# Changing a nanobody against argininosuccinate lyase

The target is argininosuccinate lyase from Rhodobacterales.

Target sequence: MKATLRLTLATLALAATTLQAAAYDRTVRIHNDTGLTLVRFQSTNSGAKRWGSDVMGASTLPTGGAMKLHFDNAEGYCEFDFKAVFSDGTVLQKARVNVCETGDYYYTE

Starting nanobody, numbered sequentially along its chain: QVQLQESGGGLVQAGGSLRLSCAASGRTSDILFMGWFRQAPGKEREFVATIDWGDGATYYTDSVKGRFTISRDNAKNTVYLQMNSLKPDDTAVYYCAAISSENYNFGDPPDYSYWGQGTQVTVSS

Modelled complex:
């Protein structure tokens, strides 16, 4: 019992340490090249049923601007869905963006 | 498929208030945005207000900001439009509408998949 618990804890600690040590750079620079102002941005891992919180708050991203976002997570997900709302009411959604392999993401239109 | 039913329209004097309701039924889990458009005689249908079903964020056309408030009751799948400080220019048929498709403009009538039959609002001077 106690020996099994210690081995289980050590295995969980190694797995957690290995996940943290093997974490990819999940940083994406979001560029707004649309001619519109980006007013809300939400994301979620692609397996989730609900969007995360808006990262813009009271801030906006004007056309020609960029912002750096971090998608670090303990589970090690690389695929995220994006949802962006623009000043004219345009809403763009993109499923399964690989943030482990994407350094720059461009909104154009 | 989603069905929308408006209520609450009527006649009111300038400066008065009305509250519109819109109940959604059917496959309501697909709703992304739900809101209100209006159409005055001889004019195109125009955006009034909408609410993001996911996070409750609200959006308004400039002419109603500060006077109209959109809200929702998730348990009843219902949106409300509280219209205060009404003006004769607010006279129109008000339509409830819902979006269920991705990649849209919430201000554009063609992007709304479902529409109510409309309720008349008349503001007398």

Every structure and binding outcome here is a computed prediction, not a measurement.

## The CDR2 and CDR3 loops

Problem: The starting binder is our first template, the design each candidate must beat. Its Thr58 (CDR2) has no steady target contact, while Asn103 (CDR3) hydrogen-bonds to the backbone of target Gln93. Would Thr58Ala/Asn103Arg hurt its grip?

Solution: Yes, predicted binding weakens greatly, and no reliable pose emerges. This candidate cannot separate the two changes.

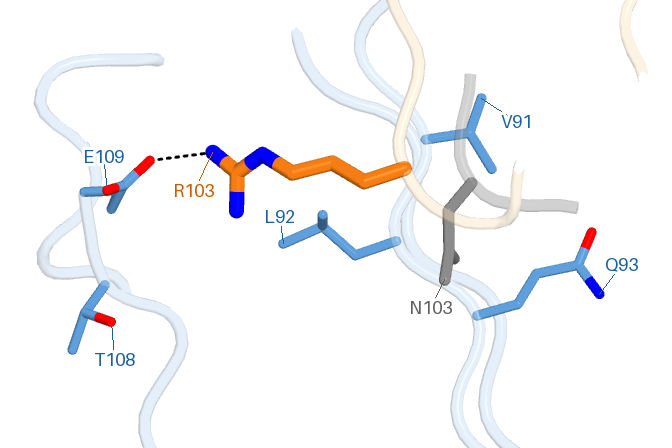
Asn103Arg near target Val91, Leu92 and Gln93, with the old side chain gray, the new one orange and target residues blue. In every panel, a dashed line is a polar contact in that particular model; the text follows the consensus of the predictions, so the two can differ.

Problem: Gly107 in CDR3 makes no lasting target contact. Is Gly107Arg expected to increase affinity?

Solution: Yes, an increase is expected, and this becomes the template. Arginine only grazes target Asp88 and Gly89, though its positive charge may suit the nearby aspartate.

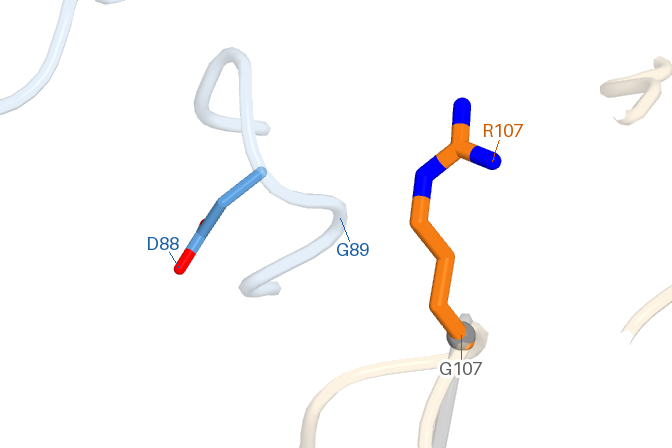
Gly107Arg beside target Asp88 and Gly89.

Problem: Asp52 in CDR2 forms a salt bridge with target Lys83. Could you tell me whether Asp52Ser improves affinity?

Solution: No, predicted affinity drops sharply, with no trustworthy pose. Serine is short and uncharged, so the loss of charge pairing is the likely cause.

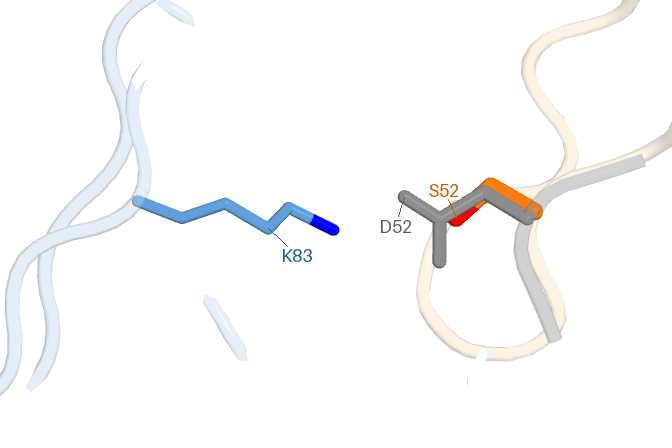
Asp52Ser beside target Lys83.

Problem: Glu102 in CDR3 has no steady partner on the target. Rate Glu102Leu: helps, hurts, or neutral?

Solution: Neutral, by prediction, so the template stays. Leucine rests against target Gln93, apparently to little benefit.

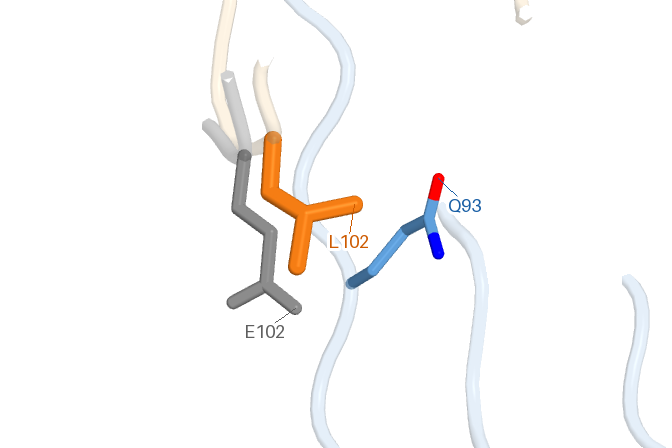
Glu102Leu beside target Gln93.

Problem: Asn103 hydrogen-bonds to the target's Gln93 backbone. After Asn103Arg alone, does binding go down?

Solution: Yes, predicted binding falls steeply and the pose is uncertain. In this template, the long arginine apparently cannot replace asparagine's short-range bond.

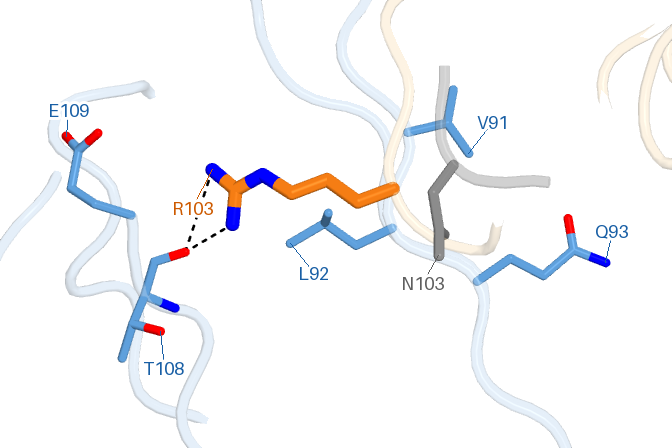
Asn103Arg near target Val91, Leu92 and Gln93.

## The target's strands and the Asp88 loop

Problem: Leu32 in CDR1 makes no steady target contact, and Asn103 still bonds to target Gln93. Would Leu32Asn/Asn103Arg hurt the binder's grip?

Solution: No, it is predicted to improve it, and both changes enter the template. Asn32 brushes target Gln93, and Arg103 lies against target Leu92. Binder Glu102 gains a backbone-to-backbone hydrogen bond and packing with Gln93, and binder Asp55 settles against target Gln42. Meanwhile, binder Tyr59 leaves target Val85, and binder Asn105 loses its bond to the target's Asp88 side chain.

Since Asn103Arg alone fares badly, Asn32 may let CDR3 settle differently along the strand. Leu32Asn is never tested without the arginine.

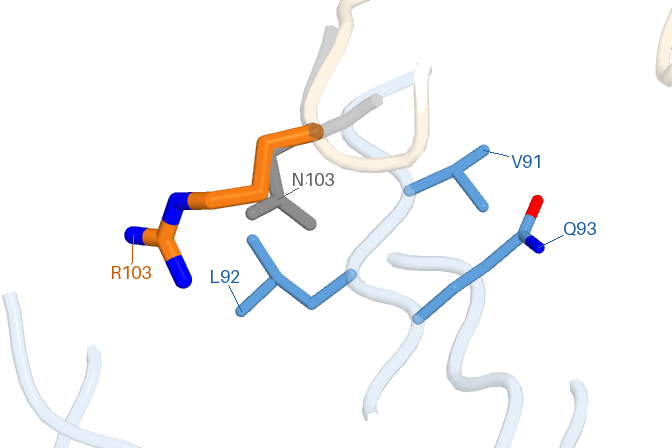
Asn103Arg near target Val91, Leu92 and Gln93.

Problem: In CDR3, Tyr104 pairs backbones with target Val91, leans on it and hydrogen-bonds to Gln93. Binder Asn105 bonds to target Thr90 and the Asp88 backbone, and lies against Gly89 and Thr90. Is Tyr104Pro/Asn105Leu expected to increase affinity?

Solution: No, a large decrease is expected, with no dependable pose. Proline lacks the backbone NH used in strand pairing, and leucine's side chain cannot hydrogen-bond. Either could be responsible.

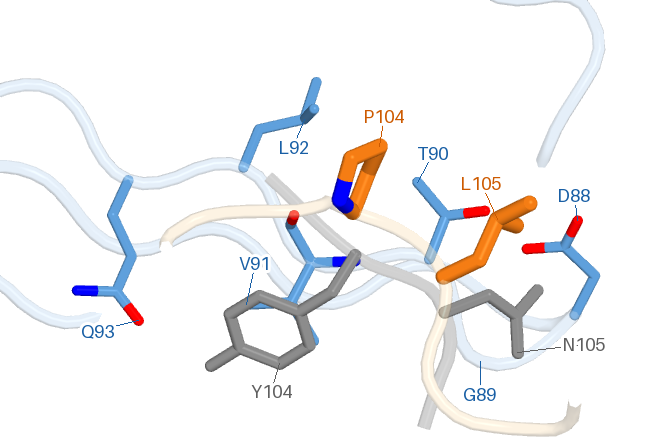
Tyr104Pro/Asn105Leu laid onto the earlier design's pose, beside target Asp88 through Gln93.

Problem: Asp52 pairs with target Lys83, while Glu102 touches target Gln93 and bonds to its backbone. Can you say whether Asp52Leu/Glu102Ala improves affinity?

Solution: No, predicted affinity drops heavily, and the binder cannot be placed reliably. Given Asp52Ser, the lost salt bridge is the natural suspect, but Glu102Ala may contribute.

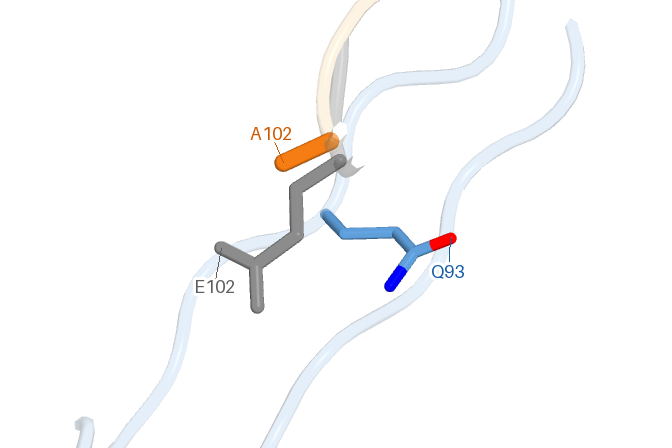
Glu102Ala beside target Gln93.

Problem: Ala57 in CDR2 sits against target Arg40. Does Ala57Val help, hurt, or make no difference?

Solution: It is predicted to help, and joins the template. Valine keeps the same partner, and its larger branched side chain probably covers more of the arginine's nonpolar stem.

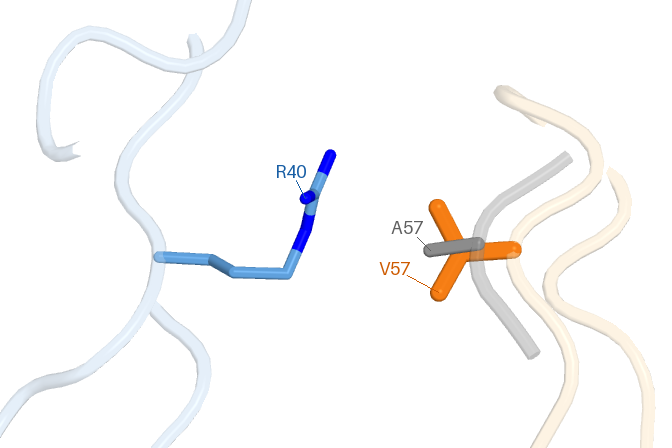
Ala57Val beside target Arg40.

Problem: Tyr104 contacts target Val91 and Gln93. With Tyr104Arg, does binding fall?

Solution: Yes, modelled binding falls a long way, leaving no convincing pose. Arginine can still offer backbone hydrogen bonds, which suggests that the tyrosine ring against Val91 also matters.

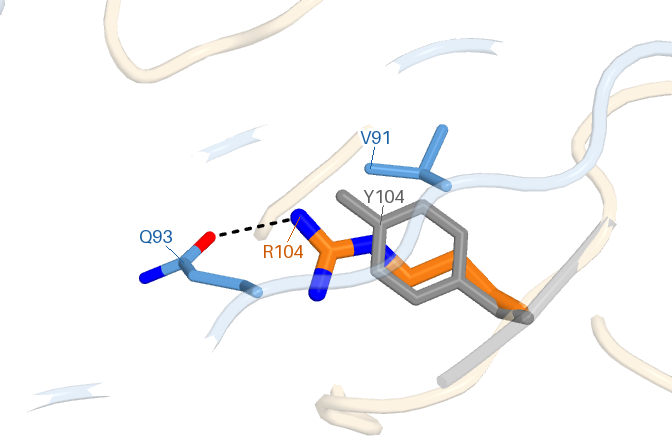
Tyr104Arg beside target Val91 and Gln93.

## The flanks of CDR3

Problem: Pro110 has no steady target contact. Would Pro110Ser loosen the binder's grip?

Solution: No, predicted binding holds steady, and the template is unchanged. Serine also stays clear of the target. Binder Tyr104 gains packing with target Gln93, without evident benefit.

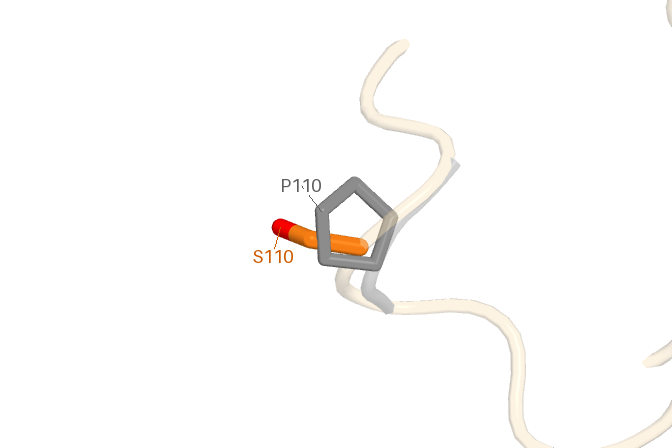
Pro110Ser, with no target residue close enough to draw.

Problem: Ser100 likewise lacks a lasting target contact. Is Ser100Asn expected to raise affinity?

Solution: No, little change is expected, and the template stays. Asparagine finds no partner either, which probably explains the indifference.

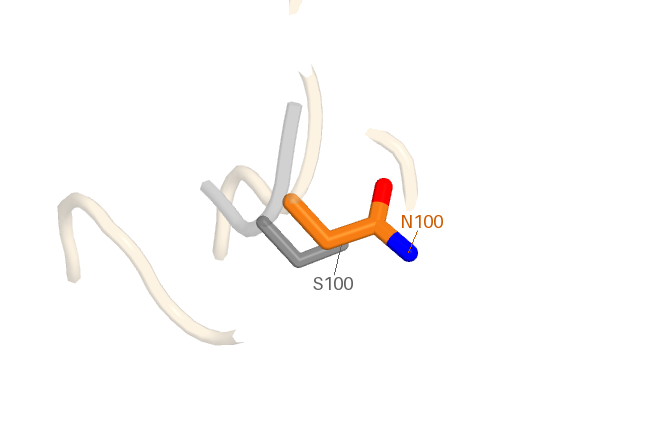
Ser100Asn, with no target residue close enough to draw.

## Around target Leu92 and Gln93

Problem: Asn32 lightly touches target Gln93. Could you tell me whether the reversion Asn32Leu improves affinity?

Solution: No, predicted affinity drops sharply. Leucine presses against Gln93, and binder Asp55 gains a salt bridge with target Lys83, so the contacts do not explain the loss. The result does echo the earlier poor pairing of Leu32 with Arg103.

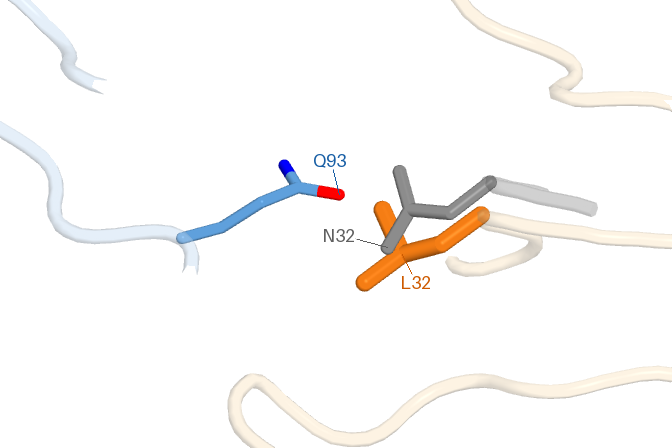
Asn32Leu beside target Gln93.

Problem: Start again from Asn32, which skims target Gln93. How would you rate Asn32Thr?

Solution: It hurts predicted binding, though less than leucine. Threonine grazes Gln93 too. Polarity may help here, with asparagine's amide fitting better than a branched hydroxyl side chain.

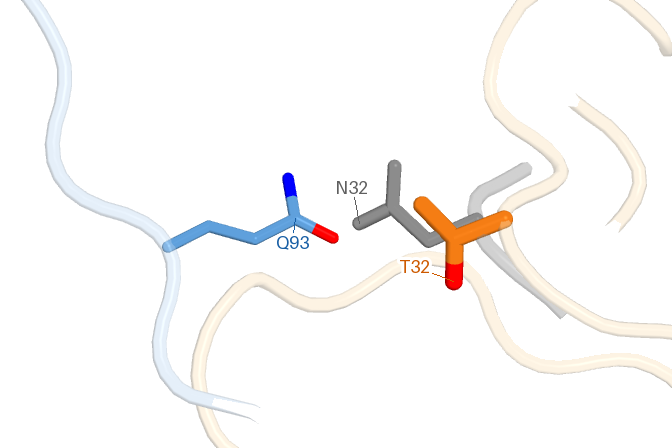
Asn32Thr beside target Gln93.

Problem: Glu102 pairs backbones with target Gln93 and rests against it. After Glu102Tyr, does binding go down?

Solution: No, it stays level in the prediction, and the template is kept. Tyrosine preserves both interactions, plausibly because the hydrogen bond needs only the main chain.

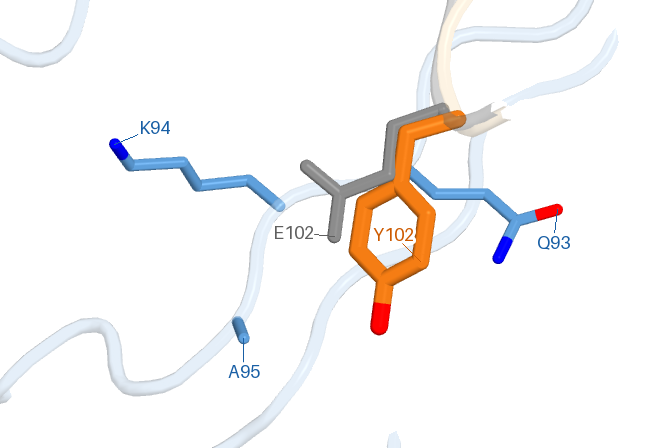
Glu102Tyr near target Gln93, Lys94 and Ala95.

Problem: Arg103 lies against target Leu92. Would Arg103Leu hurt the binder's grip?

Solution: Yes, predicted binding weakens greatly, with no credible pose. A nonpolar contact alone seems insufficient. Both asparagine and arginine serve here in suitable templates, so a polar end may matter.

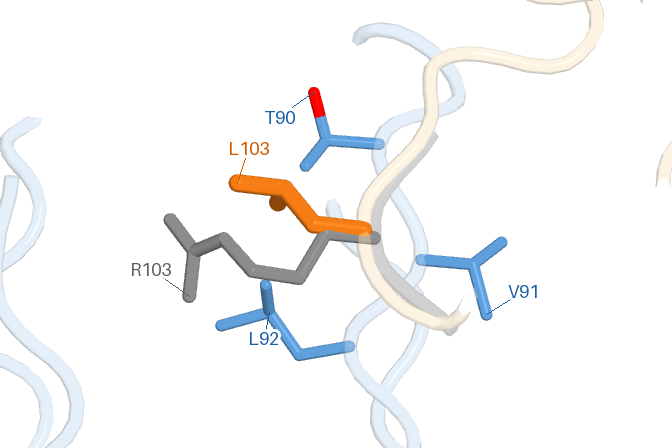
Arg103Leu near target Thr90, Val91 and Leu92.

Problem: Glu102 still has its backbone bond and packing with target Gln93. Is Glu102Phe expected to increase affinity?

Solution: No, it is expected to stay about the same, so the change is left out. Phenylalanine retains those contacts, again suggesting that side-chain identity matters little here.

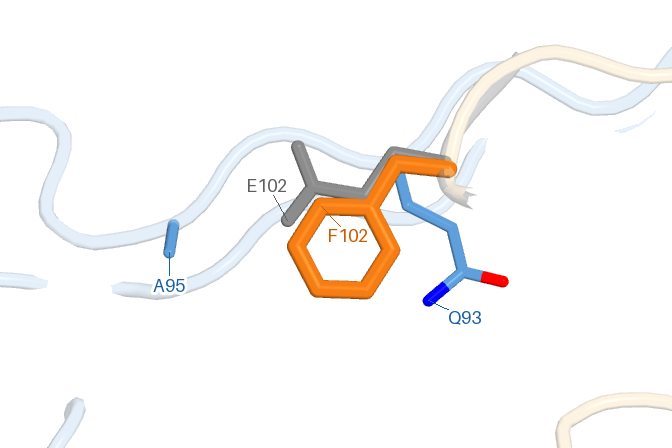
Glu102Phe near target Gln93 and Ala95.

## The whole interface

The best design carries Leu32Asn/Ala57Val/Asn103Arg/Gly107Arg. It is predicted to bind far better than the start, through a confidently modelled interface.

Its sequence: QVQLQESGGGLVQAGGSLRLSCAASGRTSDINFMGWFRQAPGKEREFVATIDWGDGVTYYTDSVKGRFTISRDNAKNTVYLQMNSLKPDDTAVYYCAAISSERYNFRDPPDYSYWGQGTQVTVSS

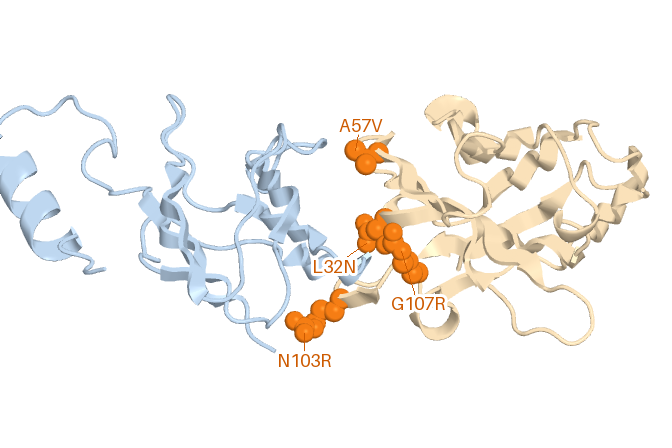
The final complex, with the target pale blue, the binder pale orange and side chains that differ from the start as orange spheres.

The predictions favor a CDR3 that runs along the target's Gly89 to Gln93 strand, with backbone bonds from binder positions 102, 104 and 106. They favor tyrosine at 104, arginine at 107, and arginine at 103 provided asparagine occupies 32. Binder Asn105 bonds to the target's Asp88 backbone, while binder Phe33 and Phe106 cover target Val91, though none is tested individually.

In CDR2, they favor Asp52 opposite target Lys83 and a compact nonpolar valine at 57 against target Arg40. The unvaried binder Asp55 also pairs with Arg40 and hydrogen-bonds to target Gln42.

Binder positions 100, 102 and 110 tolerate the single changes tried. The predictions argue against removing the charge at 52, replacing the tyrosine at 104, placing leucine at 103, or combining Arg103 with leucine or threonine at 32.